# Side-chain chemistry in a nanobody designed against a Lactobacillus YxeA family protein

A surface that sets opposite charges beside exposed hydrophobic groups asks a binder to pair the former while covering the latter. The site considered here, on a YxeA family protein from Lactobacillus, poses this problem. All structures and binding outcomes below are computer predictions rather than measurements.

Target sequence: MFEKFLVPVYVFFLIITNQIPLDHNSWIDRVDPAIPEVISYAQVPKNTQNYLNVQAYNPDTGKKLPYKIERVGGFDPSRQYIKIDHKGQYVRKINYISQTTYLKAINQIDD

Starting nanobody: QVQLVESGGGSAQPGGSLRLSCAVSGSGIKVYGAGWFRQAPGKQRELVARIISDEDEINYADSVKGRFTISRDNGWNTVYLQSNSLKPEDSAVYYCNVQVEDPDTGDDDDYWGQGTQVTVSS

In silico complex, binder last:
């Protein structure tokens, strides 16, 4: 009995207290005012334009985000580096960036 | 502000040729690359060809290799797709894409034309 209600209640509690930005889905994150809109950089596979389970990085610090973005849509399977404008799991926009731009940010190299 | 205008589309017989043009306009723009994409009804938009500035890298879809050639003028004012040996499978709306630096943010951004129809009779 307690098991069947524990996960929904626990998840709801964490959502209202802003203690878990992780494991949110795209539609919850879209409407949640506690989830910030951020810019992240990522490397993505060639030969696909549907990117799954994307590990993104904060371009200002070079640190991994504490979550992967489950689905990111692209349009050019020949490019491998993206800038993601997103709110948790909710992806608003992507741009393709150069490898140099990506590596400078992830390795924290200023020009 | 970047604007792209495609032209050169139309009807062709199998084995024929069309040359698509993409006129690129905008003040103070720096083009890093350009591409042609196509979309047939009920299908996902696909890359046809891409040309990258400073690296001389050109990529073609396997379905068009040896038949299509992407090129540009020296100033990136026009991007071309020479489409030879056309097949009915090449029928689609063709879109020009350019990658430029956004003057407001300094970030790269992709711009698209409105599309031009290519129809190859079956």
């Amino acid at each position: 009995m307690f098991e069947k209600f524990l996960v929904p209640v626990y998840v709801f509690f964490l959502i209202i207290t802003n203690q878990i930005p992780l494991d949110h889905n795209s539609w919850i994150d879209r409407v949640d005012p506690a989830i910030p809109e951020v810019i992240s950089y990522a490397q993505v596979p060639k030969n696909t334009q549907n990117y799954l389970n994307v590990q993104a990085y904060n371009p200002d610090t070079g640190k991994k985000l504490p979550y992967k973005i489950e689905r990111v849509g692209g349009f050019d399977p020949s490019r491998q580096y993206i800038k993601i404008d997103h709110k948790g799991q909710y992806v608003r926009k992507i741009n393709y960036i150069s490898q140099t731009t990506y590596l400078k940010a992830i390795n924290q190299i200023d020009d | 502000q970047v604007q792209l205008v495609e032209s050169g589309g139309g009807s062709a017989q199998p084995g024929g040729s069309l040359r698509l043009s993409c006129a690129v306009s905008g003040s103070g723009i720096k083009v890093y690359g350009a591409g042609w994409f196509r979309q047939a009804p009920g299908k996902q938009r696909e890359l046809v060809a891409r040309i990258i500035s400073d690296e001389d890298e050109i990529n073609y879809a396997d379905s068009v290799k040896g038949r299509f050639t992407i090129s540009r003028d020296n100033g990136w004012n026009t991007v071309y797709l020479q489409s030879n040996s056309l097949k009915p499978e090449d029928s689609a709306v063709y879109y020009c894409n350019v990658q430029v630096e956004d003057p407001d943010t300094g970030d790269d951004d992709d711009y698209w034309g409105q599309g031009t129809q290519v129809t190859v009779s079956s």

Numbering runs sequentially along each chain, and residues belong to the nanobody unless marked as the target's. Initially, framework residues F37, L47 and W112 cover target F75, D76 and P77. In CDR2, R50 forms a salt bridge with target D76, close to the like-charged target R79. In CDR3, Q99 and D110 engage that arginine, while D107 pairs with target K83. Each mutant derives from, and is compared with, the best design so far, called the working design.

## 1. D107S, D108E and D110N

The binding prediction for this mutant is a loss. No reliable pose emerges. Neutralizing D107 and D110 removes the charges that pair with target K83 and R79, a plausible cause, although the longer side chain at 108 may also contribute.

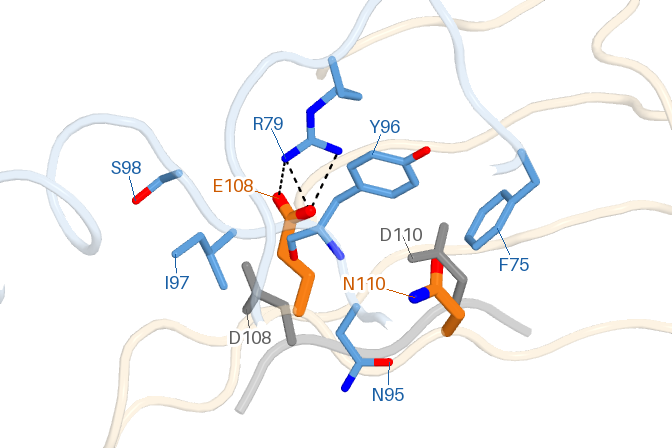
D108E and D110N near target F75, R79 and Y96, with old side chains gray, new ones orange and target residues blue. Here and below, any dashes link polar atoms that lie close in one sampled model; the description keeps to bonds found in a majority of the models.

## 2. N97S and D107F

These changes seem, in the model, to hurt binding. N97 only grazes target R79, whereas D107 has a salt bridge to target K83 that phenylalanine cannot form. The mutant's placement is uncertain, so this explanation remains an inference.

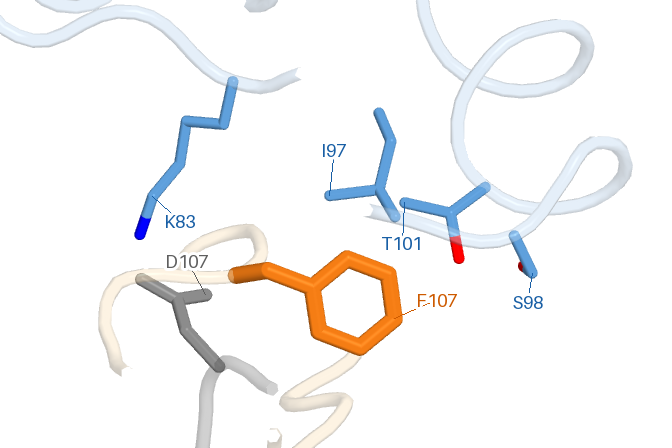
D107F near target K83, I97, S98 and T101.

## 3. Y32S and D109E

This pair is predicted to strengthen the interaction. Position 32, in CDR1, makes no lasting contact as either residue. In CDR3, D109 only brushes target N95, while E109 hydrogen-bonds to it. The extra methylene may supply the reach, though Y32S could act indirectly. Both mutations enter the working design.

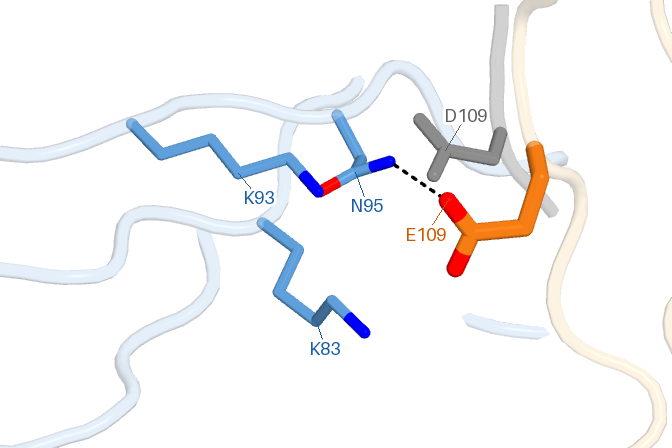
D109E near target K83, K93 and N95.

## 4. R50Q and N97T

This mutant shows much poorer predicted binding. The model cannot place it with confidence. Glutamine lacks the charge with which R50 pairs with target D76, and that loss probably outweighs any relief of repulsion from target R79. The share due to N97T is unknown.

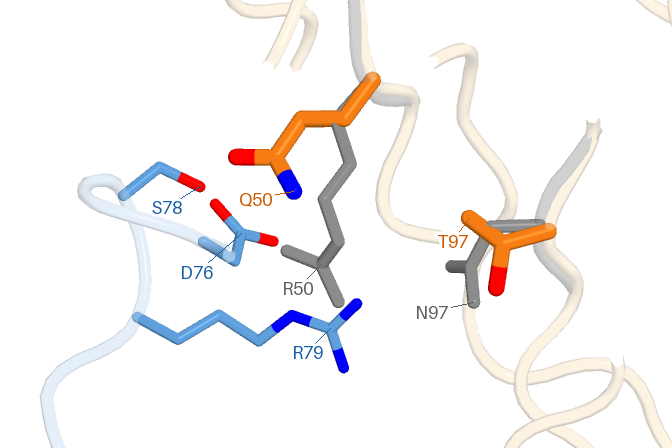
R50Q and N97T, laid onto the earlier pose, near target D76, S78 and R79.

## 5. I58T, Q99E and D110Y

Modelled binding falls far below that of the working design. I58 has no stable contact, but Q99 hydrogen-bonds to target R79, and D110 pairs with that arginine while resting against target F75. No dependable pose results, suggesting that an acid at 99 does not replace the one removed from 110.

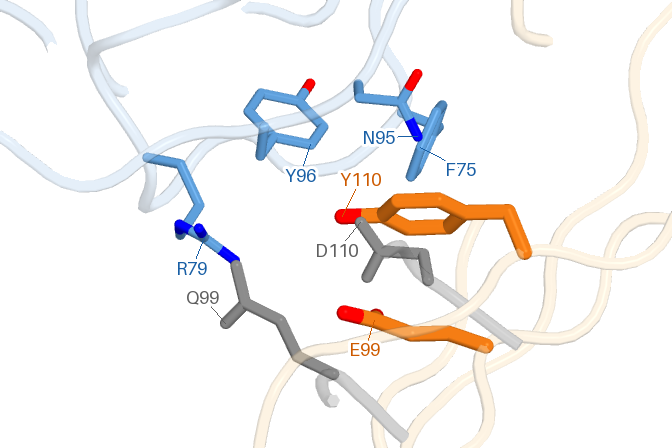
D110Y and Q99E near target F75, R79, N95 and Y96.

## 6. N59E and N97D

With these mutations, recognition of the target is expected to deteriorate. D97 gains a salt bridge to target R79, but E59 loses most of the packing that N59, in CDR2, makes against target S78. The new bridge may not repay that loss, or the cost of desolvating another acid.

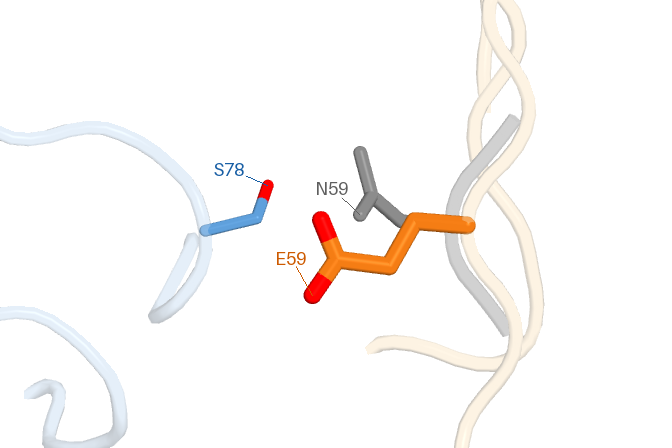
N59E beside target S78.

## 7. R50N and G106P

The computed result for this pair is a loss. Asparagine cannot reproduce the salt bridge from R50 to target D76, and proline restricts the CDR3 backbone where G106 skims target T101. Either could explain why no convincing pose is found.

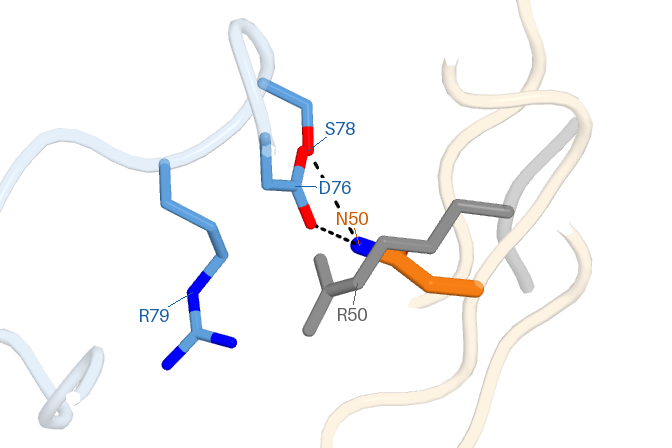
R50N near target D76, S78 and R79.

## 8. G106S and E109D

These changes appear to hurt predicted binding. S106 hydrogen-bonds to target Y41 and makes a backbone hydrogen bond with target T101, while D107 gains packing on target K83. Shortening E109, however, forfeits its hydrogen bond to target N95. This agrees with mutant 3 in favoring glutamate here, though losing glycine may carry its own cost.

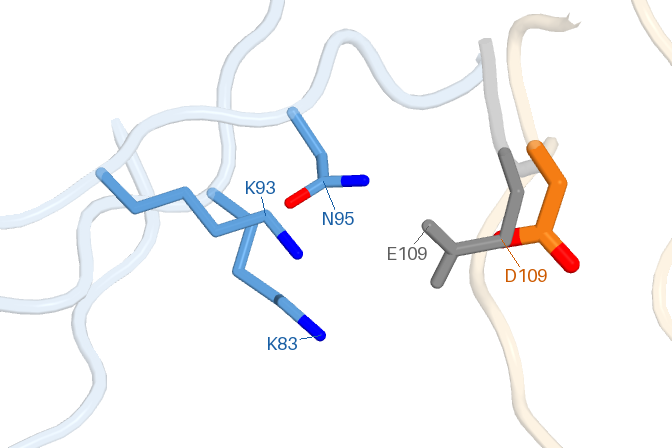
E109D near target K83, K93 and N95.

## 9. N97I and G106D

This pair greatly weakens the modelled interaction. The original residues make only glancing contacts, with target R79 and T101 respectively, and the mutant has no trustworthy pose. The contacts do not explain so large an effect.

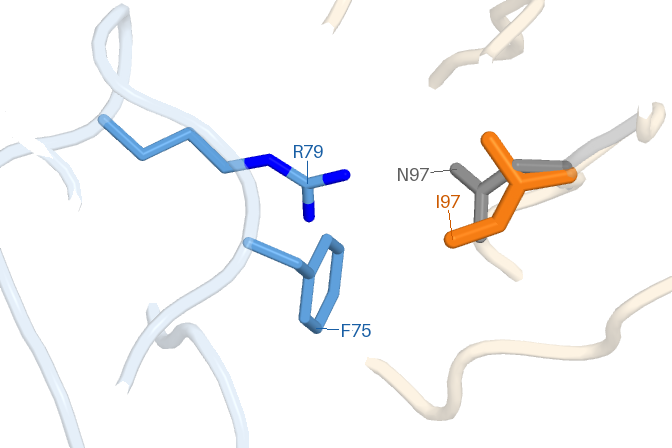
N97I, laid onto the earlier pose, near target F75 and R79.

## 10. R50D, D107L and D108A

Predicted binding is far poorer for this mutant. Its position on the target is unresolved. R50D would set an acid against target D76, D107L removes the partner of target K83, and D108A trims a residue that lightly touches target N95 and Y96. The disrupted charge pairs are the likeliest causes.

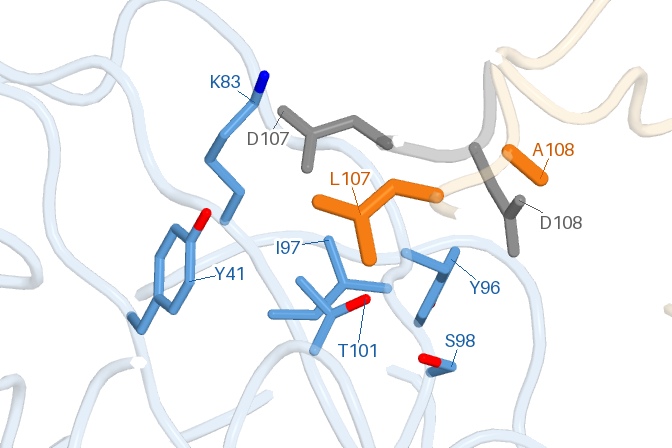
D107L and D108A, laid onto the earlier pose, near target Y41, K83 and Y96.

## 11. R50P and D108V

This mutant is computed to bind far less well than the working design. Proline removes the bridge to target D76 and may distort the strand carrying position 50, while valine replaces a marginally engaged acid. With no secure pose, their effects cannot be separated.

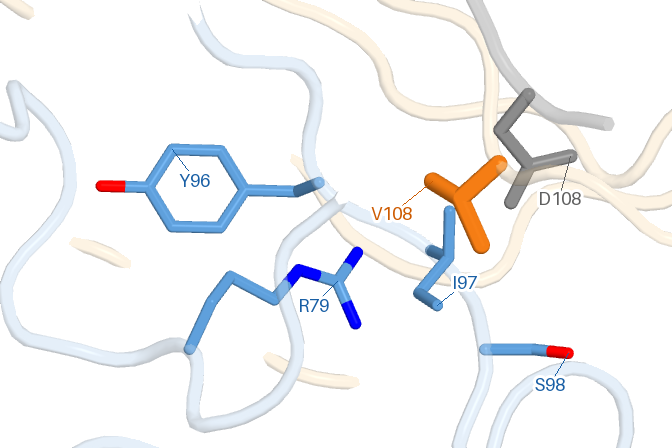
D108V near target R79, Y96, I97 and S98.

## 12. Q99S and D107Y

With this pair, recognition is expected to continue essentially unaltered. S99 keeps the hydrogen bond to target R79. Y107 trades a salt bridge for packing against target Y41, K83 and I97, plus a hydrogen bond to target Y41. Nearby, D108 gains backbone hydrogen bonds with target N95 and Y96, and E109 pairs with target K93. These gains seem only to balance the losses, and the working design stays unchanged.

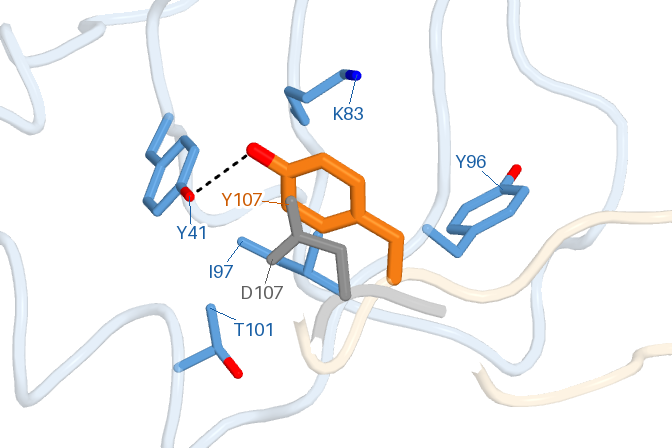
D107Y near target Y41, K83, Y96 and I97.

## 13. Q99L and D108T

The forecast for these mutations is a loss of binding. Leucine cannot hydrogen-bond to target R79 as glutamine and serine do, which may explain the absence of a credible pose. D108T alters only light contacts but cannot be excluded.

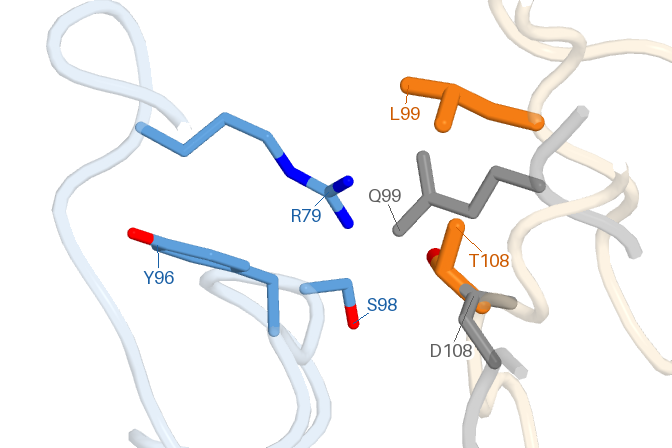
D108T and Q99L near target R79, Y96 and S98.

## 14. R50W and D108E

These changes seem to hurt modelled binding severely. Tryptophan offers bulk but no positive charge for target D76, and glutamate lengthens a weakly engaged side chain. The mutant finds no clear placement, consistent with a need for the R50 salt bridge.

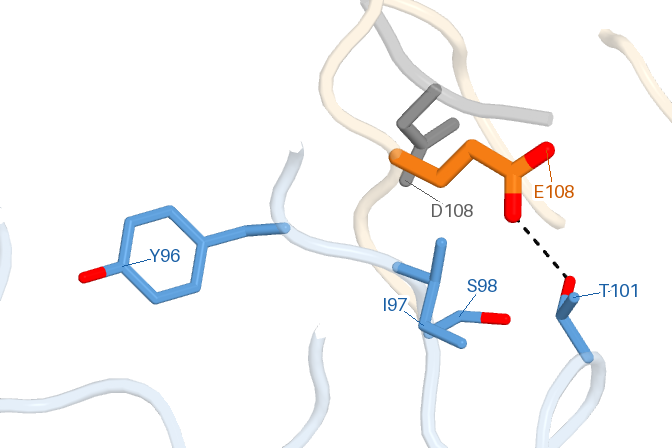
D108E near target Y96, I97, S98 and T101.

## 15. D107E and D108Y

This pair strengthens the predicted interaction. E107 retains the salt bridge to target K83 and also packs against it. Y108 lies against target Y96, I97 and S98, with backbone hydrogen bonds to target N95 and Y96, while G106 bonds backbone to backbone with target S98. CDR3 thus appears to fit this stretch more closely without surrendering charge pairing. Both mutations are carried forward.

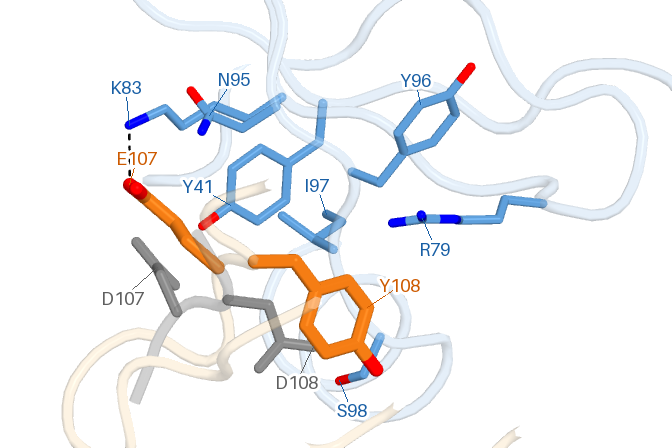
D108Y and D107E near target K83, N95, Y96, I97 and S98.

## 16. R50T, G106S and D110I

This mutant shows much weaker computed binding. It lacks a reliable pose, plausibly because the bridges from R50 to target D76 and from D110 to target R79 are both removed. Serine might also disturb the backbone bond between G106 and target S98.

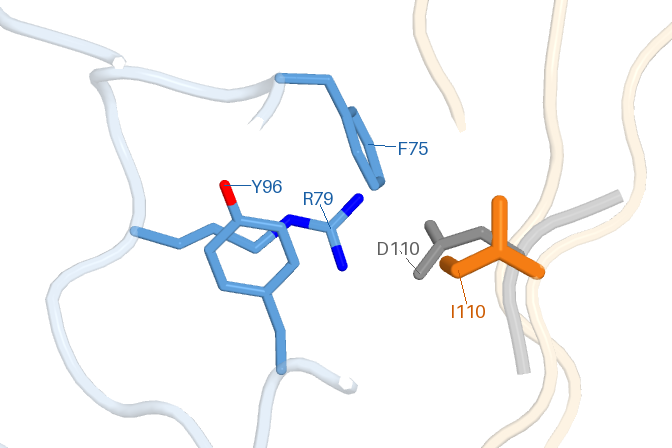
D110I, laid onto the earlier pose, near target F75, R79 and Y96.

## 17. N59Q and E107R

Predicted binding drops far below that of the working design. N59 now only grazes target S78, whereas E107R would turn the attraction to target K83 into repulsion. Charge reversal is the more likely cause, though the model offers no firm pose to confirm it.

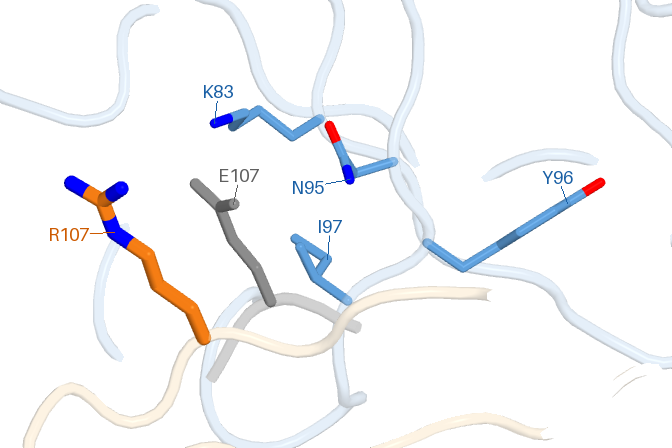
E107R, laid onto the earlier pose, near target K83, N95, Y96 and I97.

## 18. N59Y, T105K and Y108D

With these mutations, recognition is expected to improve greatly. The pose shifts. Y59 packs against target S78, as L47 and R50 now do, and L47 also reaches target D76. D108 gives up the tyrosine's backbone bonds but hydrogen-bonds to target S98 and T101 and packs on target I97 and T101. K105 makes no stable contact where T105 brushed target T101, and framework Q44 and R45 lose their contacts with target Q49 and N50.

Aspartate at 108 is only loosely engaged in the earlier pose, so its new role probably depends on the shift. No single mutation can be credited, and all three join the working design.

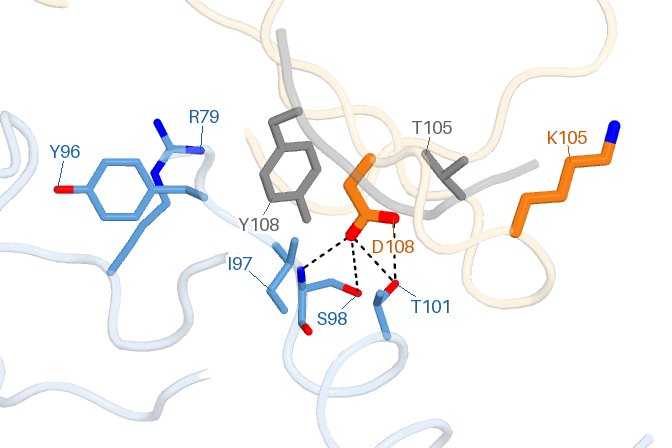
Y108D and T105K near target Y96, I97, S98 and T101.

## 19. N97D and D110E

The prediction for this pair is a large loss. Both D97 and E110 form salt bridges with target R79, yet L47 loses its packing on target S78, and P103 on target T100 and T101. Crowding acids around one arginine may pull the nanobody away from these contacts.

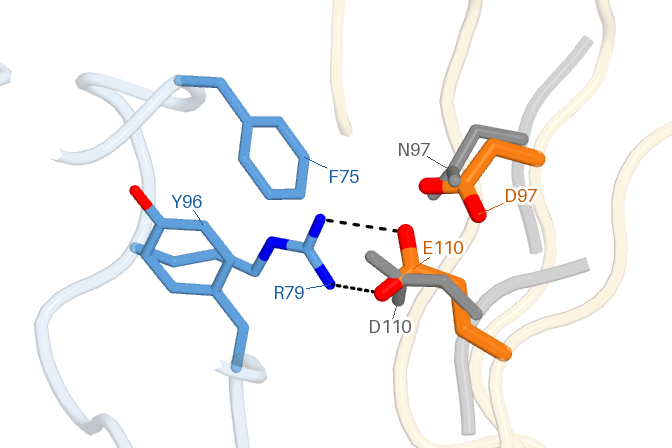
D110E and N97D near target F75, R79 and Y96.

## What the target asks of a binder

The best design overall is mutant 18, with far stronger predicted binding than the start and a confidently modelled interface. Its net mutations are Y32S, N59Y, T105K, D107E and D109E.

Final nanobody: QVQLVESGGGSAQPGGSLRLSCAVSGSGIKVSGAGWFRQAPGKQRELVARIISDEDEIYYADSVKGRFTISRDNGWNTVYLQSNSLKPEDSAVYYCNVQVEDPDKGEDEDYWGQGTQVTVSS

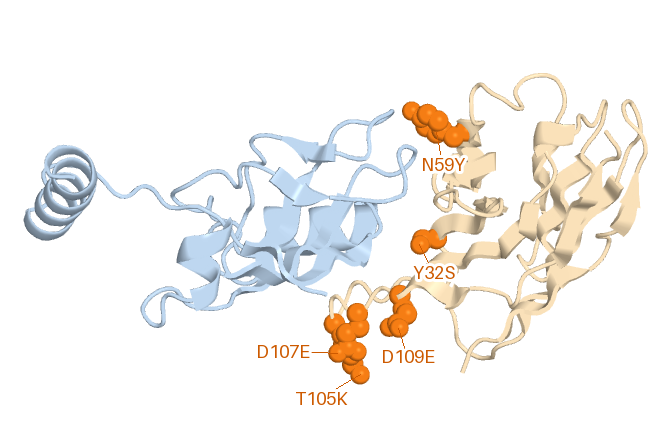
The final complex, with the target pale blue, the nanobody pale orange and side chains that differ from the start as orange spheres.

The predictions favor hydrophobic cover for target F75 to S78, supplied by F37, L47, W112 and Y59, surrounded by matched charges. Arginine at 50 pairs with target D76 and aspartate at 110 with target R79. Every mutant replacing either fares worse, although always alongside other changes. E57 and D104, never varied, pair with target K46 and K104.

Along target Y96 to T101, the predictions favor polar CDR3 side chains. In the final pose, Q99 bonds to the backbone of target Y96, E101 to target S98, and D108 to target S98 and T101, while P103 packs on target T100 and T101. Glutamates at 107 and 109 accompany earlier gains, but neither is a principal contact after the shift.

The predictions argue against a positive charge at 107, against replacing N97 or G106, and against adding acids around target R79. An extra salt bridge appears to be of little value here when packing elsewhere is lost with it.